The target is the auto-transporter adhesin head GIN domain-containing protein.

Target sequence: MKIRIRGNSIRYRLDKADIATLEVQGKVEEETCIGAGALHFCIRARADIQQPAIRLEGTAVHLSIPAEQLQAWTGSNLTGFDAVITNPDGSVLKLLVEKDFKCLTERDEDESQAFDNPLNGHTC

Starting nanobody, numbered sequentially along the chain: EVQLVESGGGLVQPGRSLTLSCAASGFTSSINFVGWYRQAPGKQRELVAAIQNGMTFWADSVKGRFTISRDNAKNSIYLQMNSLRPEDTALYYCAAGRSMSDVAYWGQGTQVTVSS

Predicted starting complex, target first:
């Protein structure tokens, strides 16, 4: 999966393989090795929550989504969802989770699309 | 008794905006899903935007153009439609239920026609 962080905003983009993993295993993960450590991102279905939840544990970011809503979303034609989470200090974290529809461009799907005009349409 | 009544449809030119409204009454605490569906002639009804339990969902065809909102004080659900295209021409329905998978209540629909 692809992850973009800008200030108090995190965007997750899941391709077809990520969606399949999430449906079968109830979670999808991304790891980036940095020096002697690693940065971790996880999206997990949870049956025991009614609202999205996110927590930072060391270098791991755990996003939990209510299982019923996540299953309904993955099985639907809906492209994405957003949520707003208030941190304990009162600051707001914006979350955006999307199905990643590949553009026909062969190069850089995220960075090359940063200059596209979002005119009345889908950006890749 | 749960009732949903749509309004705000009409004929508009491409590139213009419309706001659909849905007056909702009789909601119980079990109603956690609200959504806007549309059905064009010869096509299946599709969900275009929804709210469930603080999460907002959208379809690819309306991303960045349509925004769903809810005003609990006015018992109203809105669909802000910007940058309208001829392909957005459809009968638009307000819907509600316990979840996205358990939609029990439907409005009668309001027609949106986008044409020169």
């Amino acid at each position: 999966m692809k992850i973009r962080i800008r200030g108090n905003s995190i965007r997750y983009r899941l391709d077809k393989a990520d969606i399949a993993t999430l449906e079968v295993q109830g979670k999808v993960e991304e790891e980036t090795c940095i020096g002697a450590g690693a940065l971790h991102f996880c999206i997990r279905a949870r049956a025991d929550i009614q609202q999205p939840a996110i927590r930072l544990e060391g270098t791991a970011v755990h996003l939990s989504i209510p299982a019923e809503q996540l299953q309904a979303w993955t099985g639907s034609n809906l492209t994405g969802f957003d949520a707003v989470i208030t941190n304990p200090d009162g600051s707001v974290l914006k979350l955006l989770v999307e199905k990643d529809f590949k553009c026909l461009t062969e190069r850089d799907e995220d960075e090359s699309q940063a200059f596209d005009n979002p005119l009345n349409g889908h950006t890749c | 008794e749960v009732q949903l009544v749509e309004s705000g449809g009409g004929l508009v030119q491409p590139g213009r905006s419309l706001t659909l409204s849905c007056a909702a009454s009789g909601f119980t605490s079990s109603i956690n899903f609200v959504g806007w569906y549309r059905q064009a002639p010869g096509k299946q009804r599709e969900l275009v935007a929804a709210i469930q339990n603080g999460m907002t969902f959208w379809a690819d065809s309306v991303k960045g153009r349509f925004t769903i909102s809810r005003d609990n004080a006015k018992n109203s659900i809105y669909l802000q439609m910007n940058s309208l295209r001829p392909e957005d021409t459809a009968l638009y329905y307000c819907a509600a239920g316990r979840s996205m998978s358990d939609v029990a209540y439907w409005g009668q629909g309001t027609q949106v026609t986008v044409s020169s």

All structures and outcomes here are computed predictions, and none has been tested at the bench.

The first variant carries F57V, W58S, A59L and S99H, with the starting nanobody as the template. In the binder's CDR2, F57 rests against target W73, L78 and F81, while A59 grazes target L78 and T79. Binder W58 makes backbone hydrogen bonds with target T79 and G80 and lies across G80, F81, D82, L96 and E98. In CDR3, S99 hydrogen-bonds to target E68. By the model, this variant is far less likely to bind. It has no reliable placement on the target. Removing two large aromatic side chains is a plausible cause, though no single mutation can be blamed.

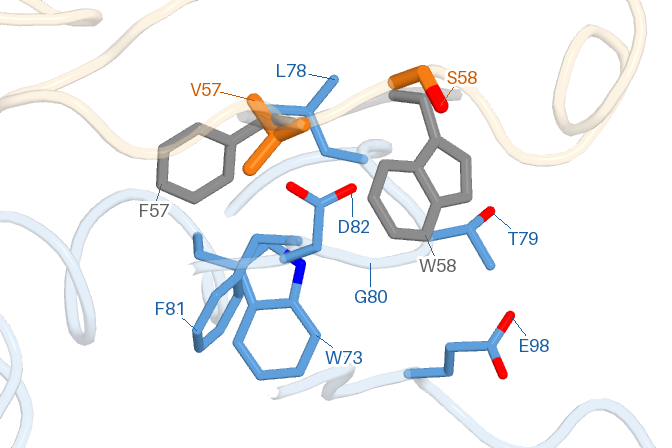
W58S and F57V laid onto the starting pose near target W73, L78 and F81, with old side chains gray, new ones orange and target residues blue. In every panel, a dashed line is a polar contact in that particular model; the text counts only contacts that most of the models share.

Q52W replaces a CDR2 glutamine that leans on target Q69. Predicted affinity increases sharply, and this variant becomes the template. The tryptophan covers target E68, Q69 and A72 and forms a backbone hydrogen bond with Q69. Nearby, binder R98 gains a salt bridge to target E68 as binder S99 loses its hydrogen bond there. The broad indole ring probably suits this helix because it spans residues a turn apart.

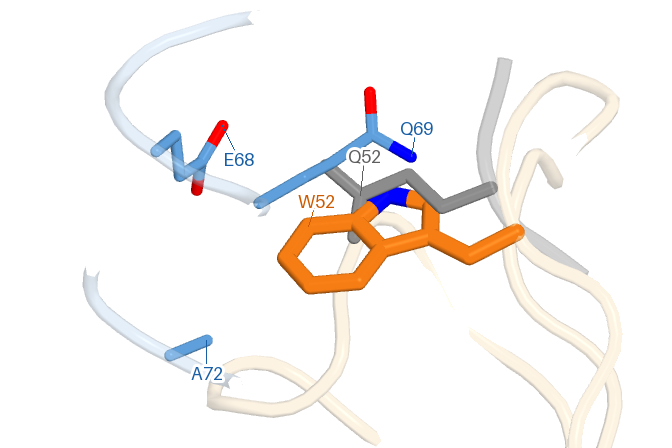
Q52W beside target E68, Q69 and A72.

N53E and W58Y come together. Binder N53 only brushes target Q50, Q51, P52 and Q69, whereas W58 lies along the target strand from T79 to D82 and reaches L96 and E98. The modelled interface deteriorates severely, and the binder finds no dependable pose. Tyrosine may cover the strands too poorly, or the new negative charge may be unwelcome; the pair does not separate these explanations.

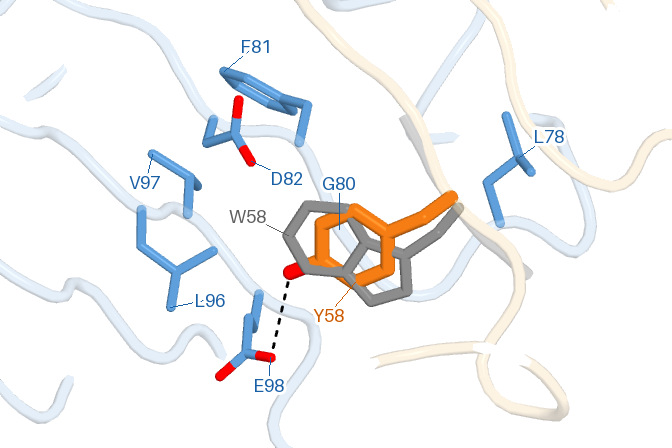
W58Y with target G80, F81, D82, L96 and E98.

The next variant combines G54S, T56Y, F57L and A59S. In the template, G54 sits loosely by target Q51, D82 and A83, T56 pairs its backbone with target D82, F57 meets target W73, L78 and F81, and A59 skims target N77 to T79. The modelled interaction gets much weaker. Binder Y56 keeps the backbone bond, and both serines remain peripheral. L57 still touches target L78 and F81 but no longer W73, which makes the smaller side chain at 57 the leading suspect among the four.

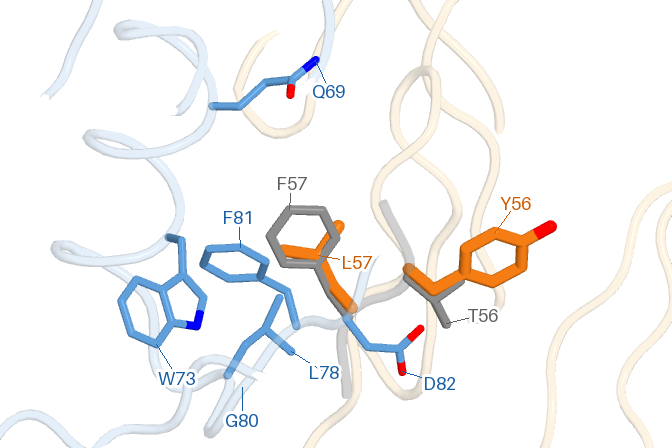
F57L and T56Y near target W73, L78, F81 and D82.

W52G and M55V alter the tryptophan on target E68, Q69 and A72 and a methionine nestled among target P52, I65, Q69 and F81. Together they are predicted to diminish binding greatly. No trustworthy complex emerges. Glycine removes the ring that covers the helix, and the short, branched valine probably lacks methionine's reach, so either could be responsible.

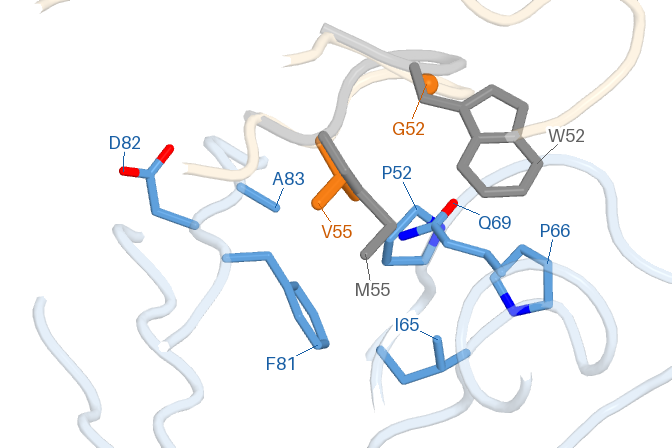
M55V and W52G with target P52, I65, Q69 and F81.

T56R and F57M change a threonine that holds target D82 only through its backbone and the phenylalanine on target W73, L78 and F81. The modelled interface improves, and both mutations join W52 in the template. R56 retains the backbone bond and adds side-chain contact and a salt bridge with target D82, while M57 keeps the phenylalanine's partners. Binder W58 loses contact with target E98, and binder D60 trades its hydrogen bond to target T79 for simple packing. The new charge pair is the likeliest source of the gain, although it is not tested alone.

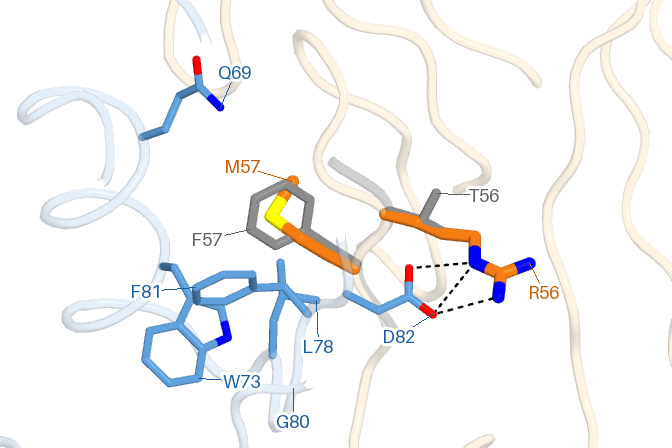
F57M and T56R beside target W73, L78, F81 and D82.

W52Y, N53S, A59H and R98F are made together. Beforehand, W52 covers the target helix, N53 hydrogen-bonds to target Q69, A59 lies lightly against target N77 to T79, and R98 now only grazes target E68. Predicted affinity decreases, so the template is kept. Y52 contacts target Q69 and A72 but lacks the E68 contact and the backbone bond. S53 still bonds to target Q69, H59 leans on target N77, and F98 has no stable partner. Reduced coverage of the helix may outweigh the added contacts.

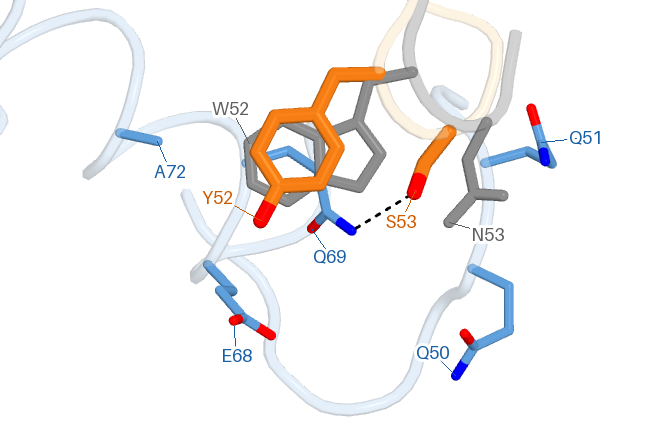
W52Y and N53S near target E68, Q69 and A72.

M55D alone replaces the methionine surrounded by target P52, I65, Q69 and F81. The model makes this variant much less likely to bind and cannot place it with confidence. The pocket is largely nonpolar, so a short, charged aspartate would presumably pay to shed its water while leaving the space poorly filled.

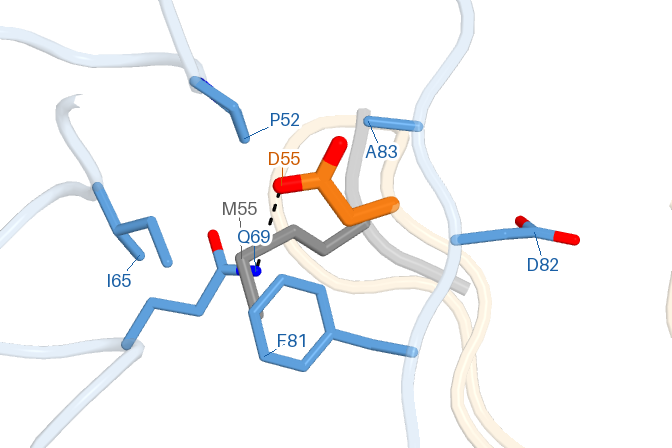
M55D among target P52, I65, Q69 and F81.

Another variant groups M57D, W58S, A59V and M100I. Binder M57 contacts target W73, L78 and F81, W58 covers target G80 to D82 and L96, A59 skims target N77 to T79, and M100 in CDR3 rests on target A72 and L78. Predicted binding drops steeply, with no settled pose to inspect. A charge facing a hydrophobic patch and the loss of the tryptophan are both reasonable explanations, and the effects of the other two mutations stay hidden.

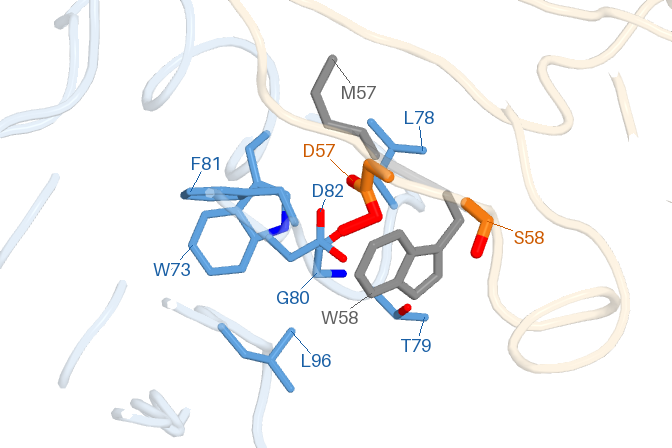
W58S and M57D with target W73, L78, F81 and L96.

W52I puts a branched aliphatic residue in place of the ring on target E68, Q69 and A72. The modelled interaction becomes far weaker. Isoleucine reaches only target Q69, and the backbone hydrogen bond is gone. Because this mutation stands alone, it suggests that hydrophobicity is not enough here and that the helix calls for a wide, flat surface.

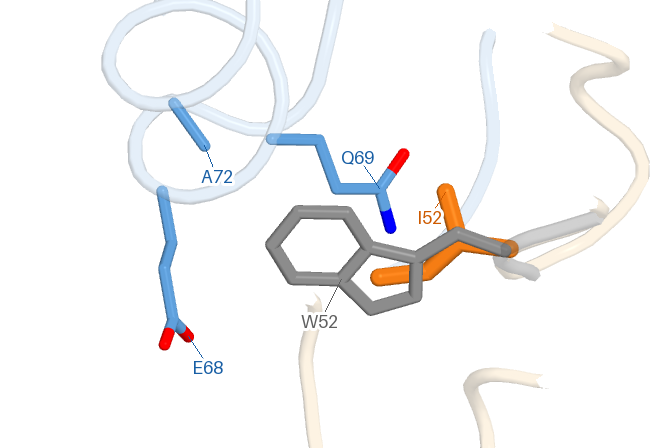
W52I beside target E68, Q69 and A72.

G54K and M55W enlarge a glycine loosely adjacent to target D82 and A83 and the methionine among target P52, I65, Q69 and F81. The modelled interface deteriorates markedly. K54 makes only glancing contacts. W55 touches target P52, F81 and A83 but misses I65 and Q69, and a restored hydrogen bond from binder D60 to target T79 does not compensate. The rigid ring seems unable to follow methionine into the pocket, though the lysine may also contribute.

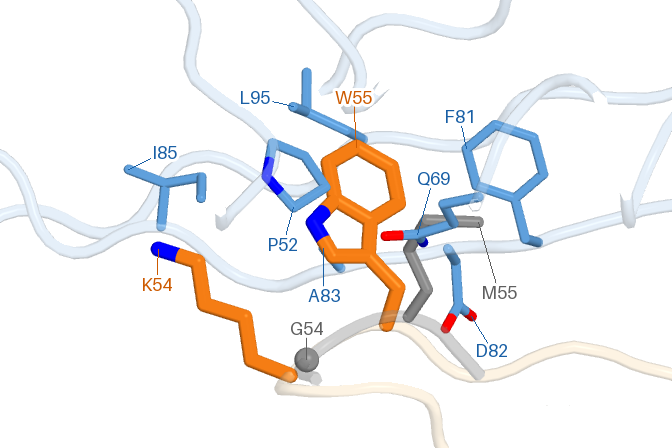
M55W and G54K near target P52, F81, D82 and A83.

W52L is paired with S101N, changing the tryptophan on the target helix and a CDR3 serine with no lasting target contact. Predicted affinity falls by a wide margin. L52 meets only target Q69, binder N53 also settles against Q69, and N101 just brushes target A72. The resemblance to W52I points to the missing indole as the probable cause.

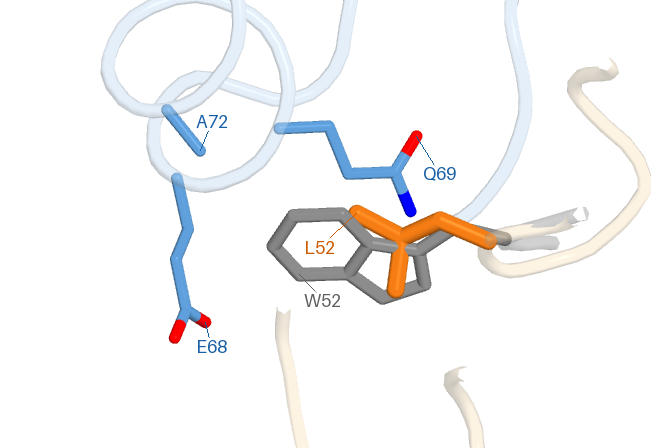
W52L with target E68, Q69 and A72.

R56D reverses the charge of the residue that holds target D82 through both a backbone bond and a salt bridge. This is predicted to diminish binding substantially. The backbone bond survives, but two carboxylates now sit close together. Binder M55 also loses target I65, while binder N53 and D60 gain backbone hydrogen bonds to target Q69 and T79, respectively. Exchanging attraction for repulsion most likely explains the result, which supports a role for the arginine in the earlier gain.

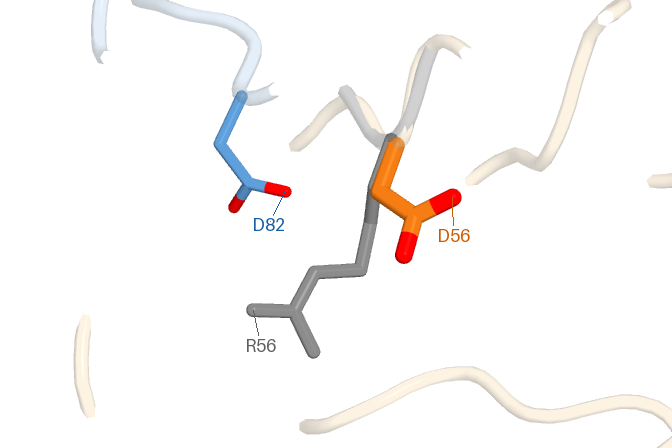
R56D next to target D82.

V34T, G54S, M57F and S99T span all three CDRs. V34 has no persistent target contact, G54 grazes target D82 and A83, M57 sits on target W73, L78 and F81, and S99 brushes target E68. The modelled interaction gets stronger, and all four mutations pass into the template. S54 forms a hydrogen bond to target Q51, and F57 has the same partners as methionine. T34 still lacks a steady contact, and T99 remains marginal. The new bond or a snugger aromatic fit may help, but neither is isolated.

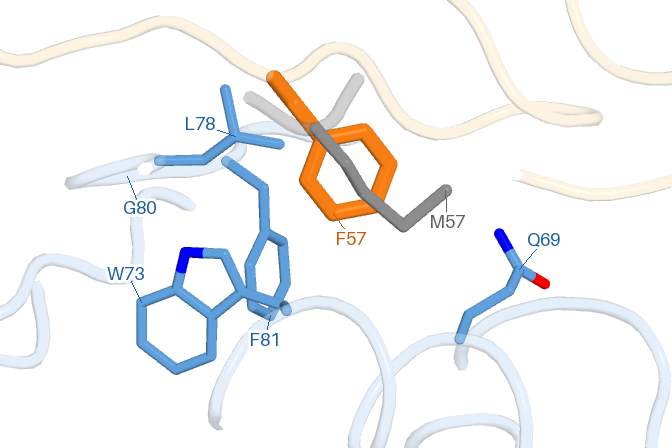
M57F against target W73, L78 and F81.

W58S and A59H change the tryptophan that pairs with the backbone of target T79 and G80 and covers the neighbouring strand surface, along with the alanine near target N77 to T79. By the model, binding becomes far less likely. S58 keeps only the backbone bond to target T79. H59 hydrogen-bonds to target N77 and binder K63 comes against target T79, but these additions apparently cannot replace the surface buried by the indole, which may also steady the backbone pairing.

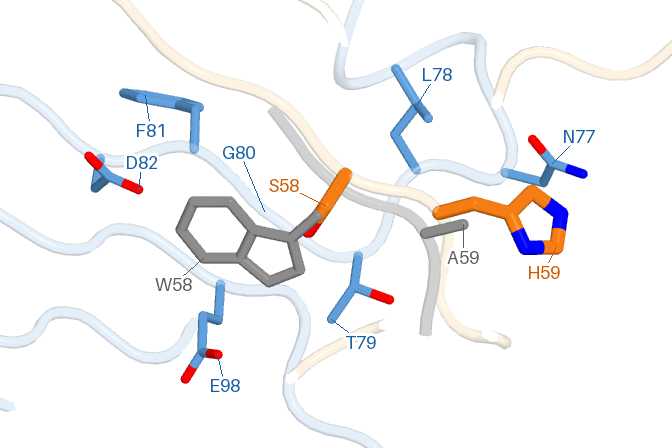
W58S and A59H along target N77 to D82.

T34V, S54G and R56T restore starting residues, and F57Y adds a hydroxyl. In the template, T34 has no steady partner, S54 bonds to target Q51, R56 forms the salt bridge with target D82, and F57 lies on target W73, L78 and F81. Predicted affinity decreases greatly. The Q51 bond and the salt bridge both disappear. Y57 keeps the ring's contacts and adds a hydrogen bond to target Q69, and binder W58 regains target E98. The lost polar interactions probably account for part of the drop, though a cost from the hydroxyl cannot be excluded.

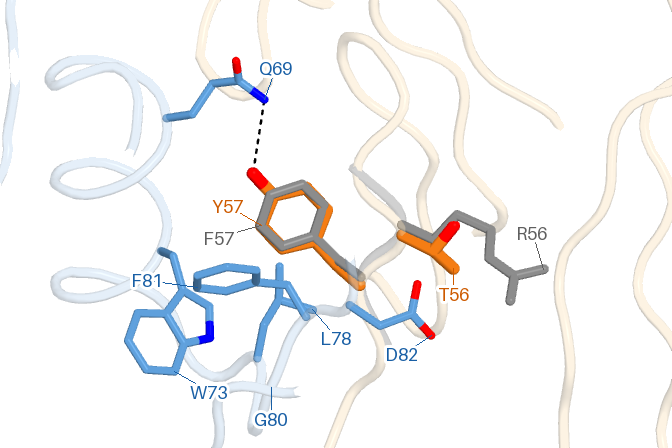
F57Y and R56T near target Q69, W73, F81 and D82.

The best design overall carries V34T, Q52W, G54S, T56R and S99T. Its interface is modelled with confidence, and it is predicted to bind far better than the starting nanobody.

Final sequence: EVQLVESGGGLVQPGRSLTLSCAASGFTSSINFTGWYRQAPGKQRELVAAIWNSMRFWADSVKGRFTISRDNAKNSIYLQMNSLRPEDTALYYCAAGRTMSDVAYWGQGTQVTVSS

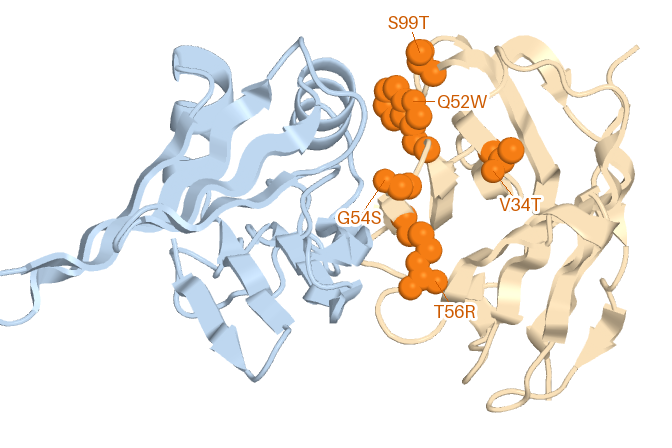
The whole final complex, with the target pale blue, the binder pale orange and side chains that differ from the start as orange spheres.

The predictions favor a binder whose CDR2 carries the interface, pairing its backbone at positions 56 and 58 with the target strand from T79 to D82. Single mutations give the clearest support for tryptophan at 52 over target E68, Q69 and A72, a nonpolar residue such as methionine at 55 among target P52, I65 and F81, and a positive arginine at 56 opposite target D82. Combined mutations suggest phenylalanine or methionine at 57 to reach target W73, L78 and F81, tryptophan at 58 across the strands, and perhaps serine at 54 for target Q51. Outside CDR2, binder L47 and M100 touch target L78 and binder K63 pairs with target E98 despite lying near target R11, but their individual importance is untested. The predictions argue against aliphatic or tiny residues at 52, acidic residues at 55 or 56 and probably 57, and smaller side chains at 58.